# Shaping a minibinder for DinB

The target is damage-inducible protein DinB, or possibly one domain of it. Its binding site combines a helical surface with loops rich in glycine and aromatic residues.

Target sequence: MSDPTLLFEAFHRNARVNAFLLDELTDADLARSDGQGGMTVAQLLSHMGASRGGWLQEMSPAFAASALALTGGESIWGWHTADRATLGAMLSAGDEAALQAVQAHLDSGEPFADPRGVDTFASHPAHFLLYMIVHDANHRGQIVALLRQSGASPERLDRLEQQWDLWRK

Starting minibinder, 82 residues long: MSIKALAKMMAKEFAKDPKSRRAAAIAVKEIKKLEENGELKGKSNSQIFRILKPRIEKALKDAGFDDKLTEAIIIFIYFFLN

This is the structural model for those sequences.
């Protein structure tokens, strides 16, 4: 049985990058969008955090409970907030839920339920962690692009590049 | 990406309570109306979102739904299409 240690480590590094980004954003940044009806930075971060529970409610429902509880009974796929503490809580709860679910399914050998017919997550539960990393990276790229469009200084953009040290070190 | 699939998944996602179910039903009705009118034909998912957002926001506000539920429905549609 393959050892997923490096994958779990990568997922933890991904979580630190998300926390770093959230800490670097101002309240004004959280409200920024493309000005053309697209999502705000806060809505992108909300989606990043909620997506773990959103997938898990279908794939392994018992593990989605803590993330679903944070929605207060509202749609997890529509869940959003601009409150920093609440954003951080959902990111953390979603990451913990994903780690616990993947570890449990690797330990038992039971595939994820697959009502959407995705196949890859059912056959390879650990791939869900890779998918969440890639999904987050895509939205982090969108967030940085919105900051650049809004005139973020070169010094600030350079500080955001420190995220690479969280991956490399 | 199918408009039929969007409507089906929205109805499922917002089915947990009567208020959300009614709001989703209104949004689905607007989507179907625009599809039947041909207003969505030949458009990319990004173009479809730009058409749907203002129409659904207006329909939900006219029906008296709060901003939070309206935004949740719009967010769902955005990430379904994009």
């Amino acid at each position: 049985m393959s050892d997923p240690t490096l994958l779990f480590e990568a997922f933890h590094r991904n979580a630190r990058v998300n926390a770093f980004l959230l800490d670097e954003l101002t309240d004004a940044d959280l409200a920024r969008s493309d000005g053309q009806g697209g999502m705000t930075v806060a809505q992108l971060l909300s989606h990043m955090g909620a997506s773990r529970g959103g997938w898990l409610q279908e794939m392994s429902p018992a593990f989605a409970a803590s993330a679903l509880a944070l929605t207060g009974g509202e749609s997890i796929w529509g869940w959003h907030t601009a409150d920093r503490a609440t954003l951080g809580a959902m990111l953390s709860a979603g990451d913990e839920a994903a780690l616990q679910a993947v570890q449990a399914h690797l330990d038992s050998g039971e595939p994820f339920a697959d009502p959407r017919g995705v196949d890859t997550f059912a056959s390879h539960p650990a791939h869900f962690l890779l998918y969440m990393i890639v999904h987050d990276a895509n939205h982090r790229g969108q967030i940085v692009a919105l900051l650049r469009q809004s005139g973020a200084s070169p010094e600030r953009l350079d500080r955001l590049e420190q995220q690479w040290d969280l991956w490399r070190k | 990406m199918s408009i039929k699939a969007l409507a089906k998944m929205m109805a499922k996602e917002f089915a947990k309570d009567p208020k959300s179910r009614r709001a989703a039903a209104i949004a689905v009705k607007e989507i179907k109306k625009l599809e039947e009118n041909g207003e969505l034909k030949g458009k990319s998912n990004s173009q479809i979102f730009r058409i749907l957002k203002p129409r659904i926001e207006k329909a939900l506000k006219d029906a008296g739904f709060d901003d939070k539920l309206t935004e949740a429905i719009i967010i769902f549609i955005y990430f379904f299409l994009n």

Nothing here is measured in a lab: structures and binding outcomes alike are computed.

At the start, the binder's first helix meets the target's Ser75–Trp77 loop stretch, while its fourth touches both loops and helices. Each design modifies the working design, meaning the best so far. Residues belong to the binder unless marked as the target's.

## 1. What does Glu71→Ser + Ala72→Asn do?

Predicted binding is about the same, so the starting sequence remains the working design. In helix 4, Ser71 rests against target His80 without glutamate's hydrogen bond, and Lys68 gains contact with that histidine, perhaps compensating. Asn72 sits on target Gly78, as alanine does.

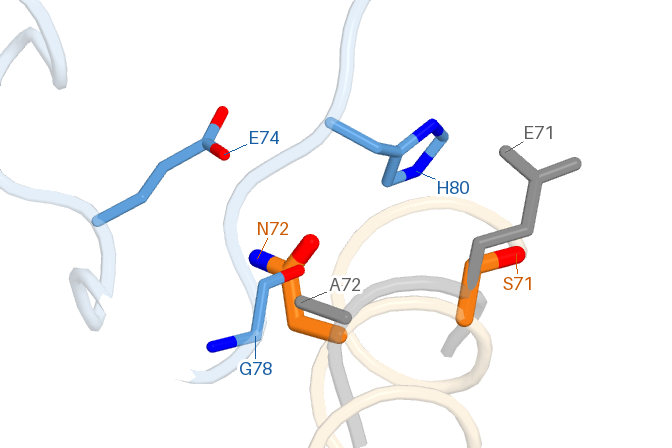
Ala72→Asn and Glu71→Ser near target Glu74, Gly78 and His80, with old side chains gray, new ones orange and target residues blue. Here and below, any dashes link polar atoms that lie close in one sampled model; the discussion ignores those that don't recur across predictions.

## 2. How does Glu71→Gly + Tyr78→Phe fare?

This design is predicted to bind worse. Phe78 keeps tyrosine's contact with target Met39, but Gly71 loses the hydrogen bond to target His80, and Phe79 leaves target His139. Glycine may also loosen the helix.

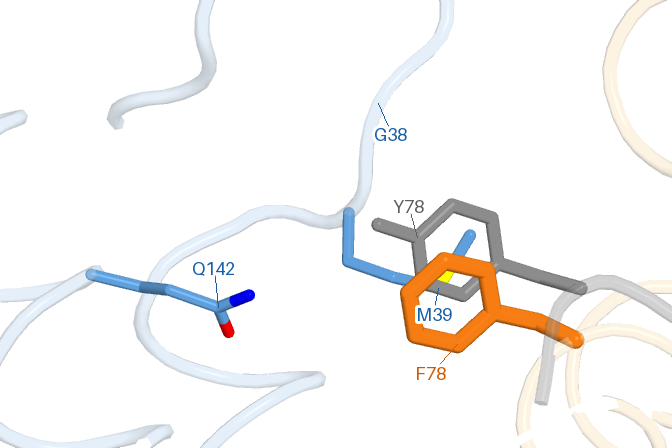
Tyr78→Phe beside target Met39 and Gln142.

## 3. What about Glu13→Asp + Phe79→Arg?

A weaker binder is expected. Asp13, in helix 1, holds target Ser75 but loses the backbone of target Ile76 and Trp77. Phe79 nestles among target Met39, Leu44, His47 and His139, whereas arginine hydrogen-bonds to target Gln43, His47 and Trp77, probably a poor trade for nonpolar packing.

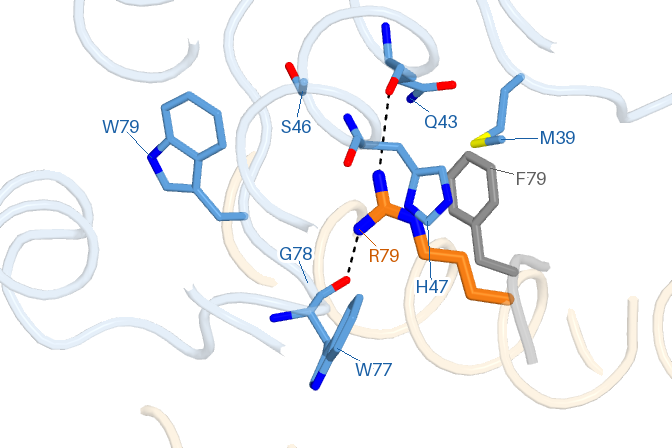
Phe79→Arg among target Gln43, His47 and Trp77.

## 4. What happens with Glu13→His + Phe76→Trp?

The pair is predicted to destabilize the complex severely. Both original residues lean on target Trp77, and bulkier rings may crowd it, but the binder's placement is too uncertain to tell.

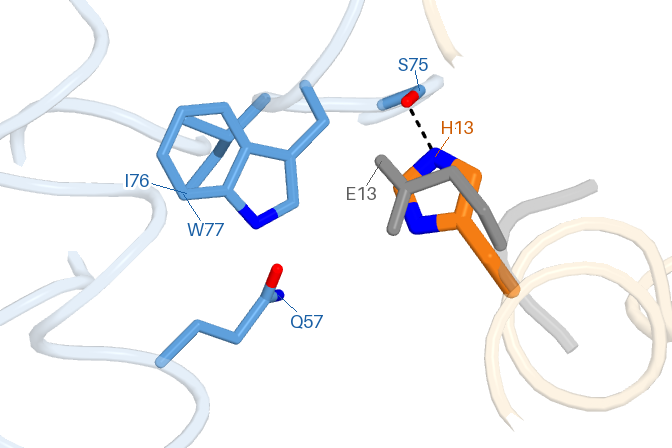
Glu13→His near target Ser75, Ile76 and Trp77.

## 5. Where does Glu13→Arg + Phe79→Tyr lead?

Predicted binding is far worse. The replacements reverse the charge facing the target loop and add a hydroxyl to a well-packed ring. Either could be disruptive, though no reliable bound structure emerges to show how.

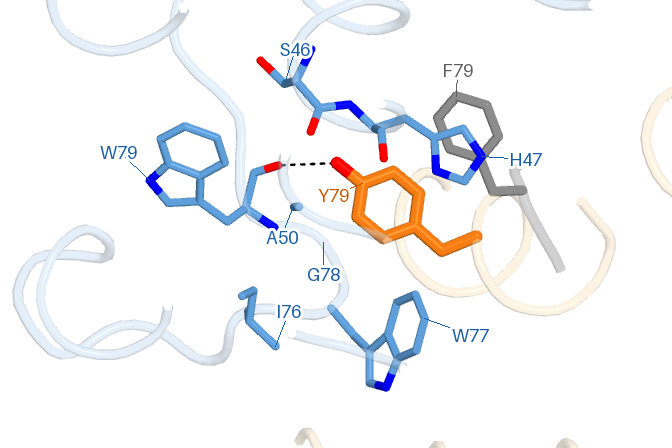
Phe79→Tyr near target His47 and Trp77.

## 6. What comes of Lys68→Glu + Phe79→His?

This design is expected to be a weaker binder. Reversing the charge at 68, in helix 4, removes a salt bridge to target Glu74. His79 hydrogen-bonds to target His47 and Trp77 but abandons target Met39, Leu44 and His139. New contacts elsewhere apparently fail to compensate.

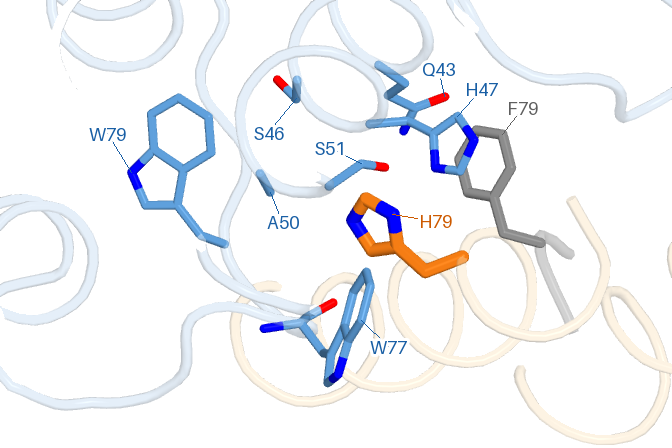
Phe79→His beside target His47 and Trp77.

## 7. How does Glu13→Ile + Lys53→Asn affect binding?

The design is predicted to bind worse. Ile13 still touches target Trp77, but its side chain cannot make glutamate's hydrogen bonds. In helix 3, the shorter Asn53 only grazes target Gly37, where lysine rests.

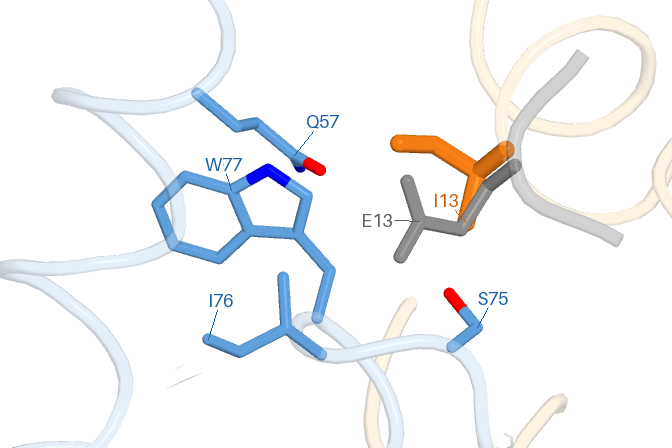
Glu13→Ile facing target Ser75, Ile76 and Trp77.

## 8. What follows from Lys16→Ser + Phe79→Leu?

A much weaker binder is expected, with no dependable placement on the target. Lys16, in a loop, merely brushes target Gly73, so losing the well-connected Phe79 ring is the likelier cause, although the two effects cannot be separated.

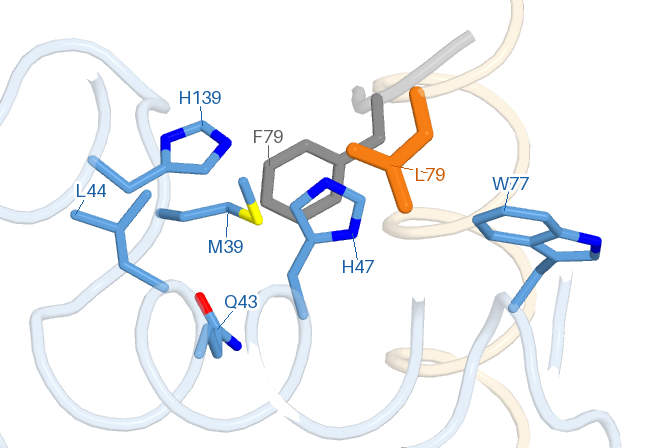
Phe79→Leu near target Met39, Leu44, His47 and His139.

## 9. What about Glu13→Asp + Ala72→Ser?

This pair is predicted to stabilize the complex, and both replacements enter the working design. Ser72 keeps alanine's snug fit on target Gly78 and adds hydrogen bonds to that residue's backbone and to target His80. Asp13 retains glutamate's loop contacts, unlike in design 3, and also bonds to target Gln57. Short polar side chains seem to suit this exposed backbone, though neither earns the credit alone.

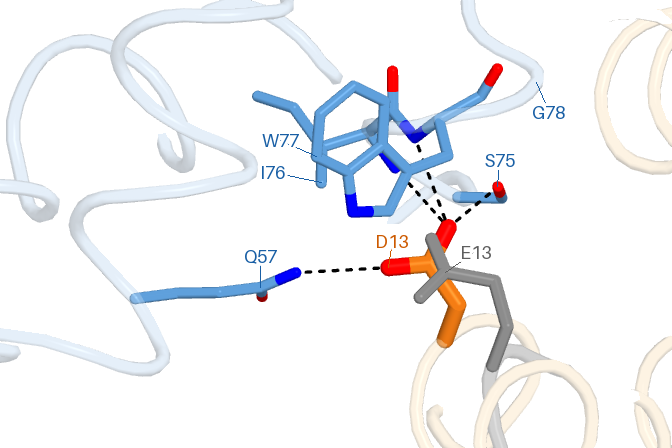
Glu13→Asp with target Gln57, Ser75, Ile76 and Trp77.

## 10. What does Ser72→Thr + Phe79→Asp do?

It is predicted to bind worse than the new working design. Thr72 stays on target Gly78 but loses serine's hydrogen bonds, possibly because of its extra methyl group. Asp79 bonds to target His47 and Gly78 but gives up target Met39, Leu44 and His139, and the binder shifts.

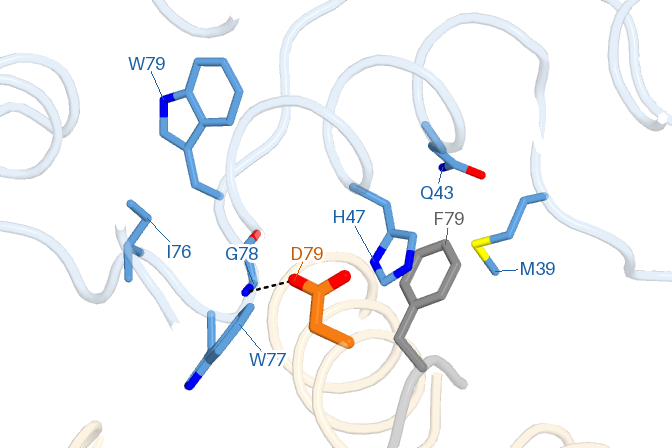
Phe79→Asp near target His47, Trp77 and Gly78.

## 11. How does Phe14→Ser + Lys68→Ser fare?

These replacements are predicted to destabilize the complex greatly. Ser14 loses phenylalanine's packing on target Ser75, while Ser68 loses the salt bridge to target Glu74 and a hydrogen bond to target His80. Serine is probably too short to span these gaps.

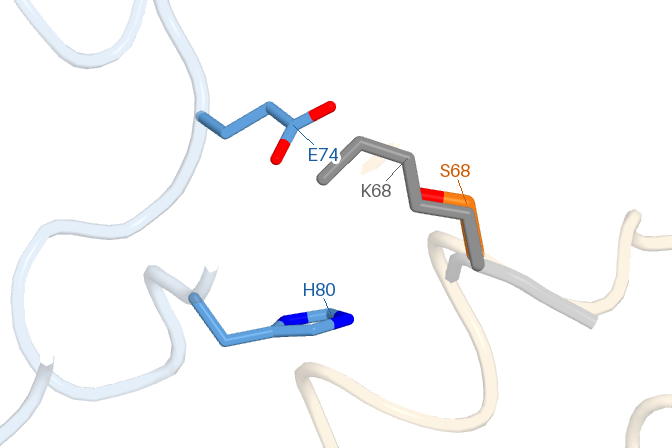
Lys68→Ser beside target Glu74 and His80.

## 12. What happens with Ser72→Arg + Phe76→Tyr?

The result is expected to be a far weaker binder. Arg72 trades serine's hydrogen bonds for a salt bridge to target Glu74, and Tyr76 touches target Ser75 as well as Trp77. The binder moves and Asp13 loses some hydrogen bonds, suggesting that the added bulk fits poorly.

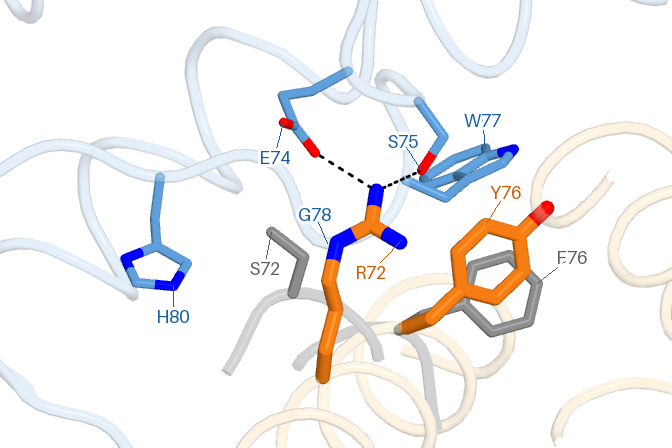
Ser72→Arg and Phe76→Tyr near target Glu74, Ser75 and Trp77.

## 13. What comes of Glu71→Asp + Ile75→Met?

This design is predicted to bind better and becomes the working design. Like isoleucine, Met75 in helix 4 touches target Met39, Gln43 and His80, but it exchanges target Gly78 for target Ser46, His47 and Trp79. Asp71 loses the hydrogen bond to target His80, so methionine's longer, flexible reach is the plausible benefit, although it is not tested alone.

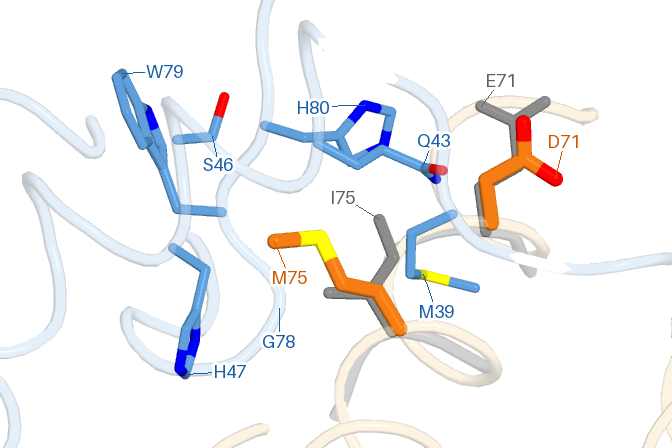
Ile75→Met and Glu71→Asp among target Gln43, Ser46, His47, Trp79 and His80.

## 14. Where does Asp71→His + Ser72→Tyr lead?

Much worse binding is predicted. His71 lacks even aspartate's glancing contacts, and Tyr72 lies on target Gly78 without serine's hydrogen bonds. The binder repositions, perhaps to accommodate the ring, and Asp13 loses the backbone of target Ile76 and Trp77.

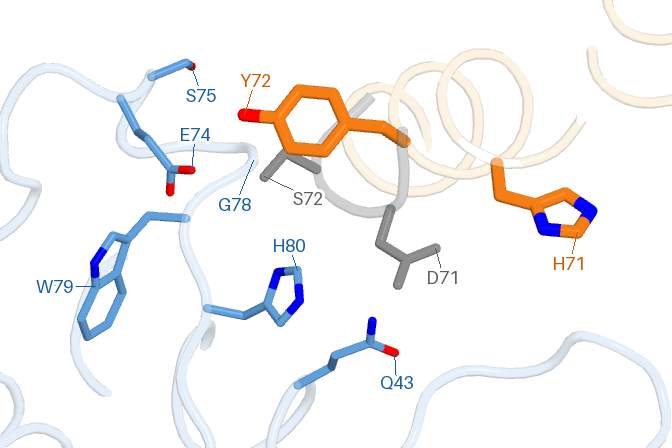
Asp71→His and Ser72→Tyr near target Gln43, Gly78 and His80.

## 15. How does Met9→Phe + Phe79→His affect binding?

The pair is predicted to destabilize the complex. In helix 1, Phe9 meets target Arg116 as methionine does. His79 hydrogen-bonds to target His47 and Ser51 but again leaves target Met39, Leu44 and His139, while Asp13 loses its bonds to the target backbone.

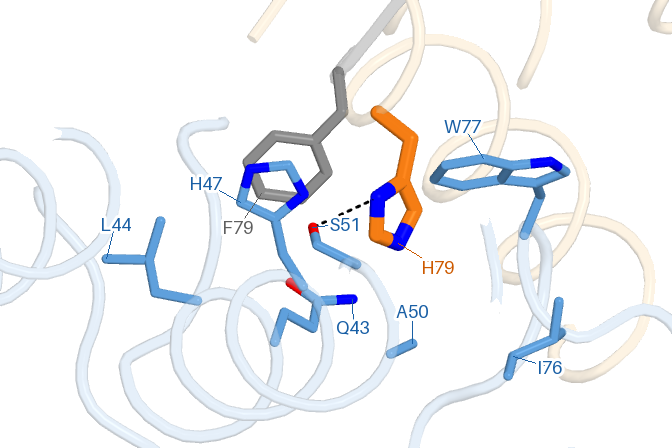
Phe79→His among target His47, Ala50, Ser51 and Trp77.

## 16. What follows from Asp13→Ile + Met75→Ile?

A far weaker binder is expected. Ile13 touches target Trp77 and bonds to target Ser75 through its own backbone, but loses aspartate's grip on the loop backbone. Restoring Ile75 forfeits contact with target Ser46, His47 and Trp79.

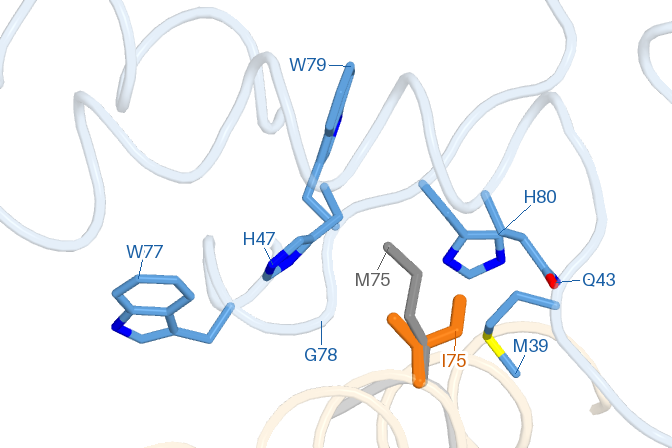
Met75→Ile near target Met39, His47, Trp79 and His80.

## What DinB wants from a binder

The best overall is design 13, carrying Glu13→Asp + Glu71→Asp + Ala72→Ser + Ile75→Met. It is predicted to bind far better than the start, with a confidently modelled interface.

Final sequence: MSIKALAKMMAKDFAKDPKSRRAAAIAVKEIKKLEENGELKGKSNSQIFRILKPRIEKALKDAGFDDKLTDSIIMFIYFFLN

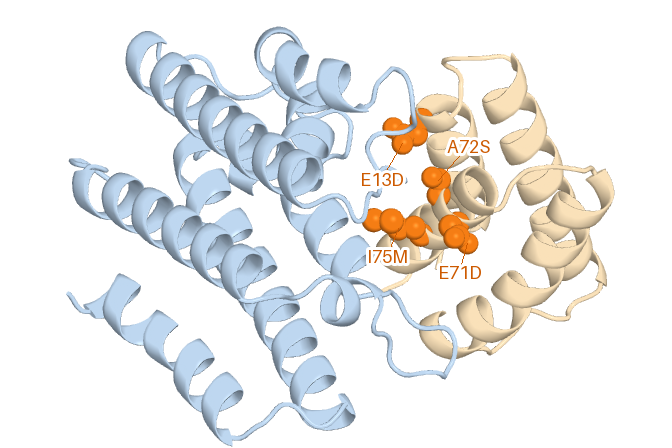
The final complex, with the target pale blue, the binder pale orange and side chains that differ from the start as orange spheres.

Against the target's Ser75–His80 loop, the predictions favor short hydrogen-bonding side chains: aspartate at 13 together with serine at 72. Toward the target's helices they favor nonpolar packing, from flexible Met75 and aromatic Phe79. Lys68 supplies a positive charge for target Glu74, while Met9, Phe14, Lys53, Phe76 and Tyr78 provide surrounding contacts. The hydrogen bond from position 71 appears dispensable.

Because replacements come in pairs, lessons about single positions are inferences. Still, the predictions disfavor large residues at 72, nonacidic residues at 13, and shortening 14 and 68 together. Every design that replaces Phe79 is predicted to bind worse, even when the newcomer adds hydrogen bonds.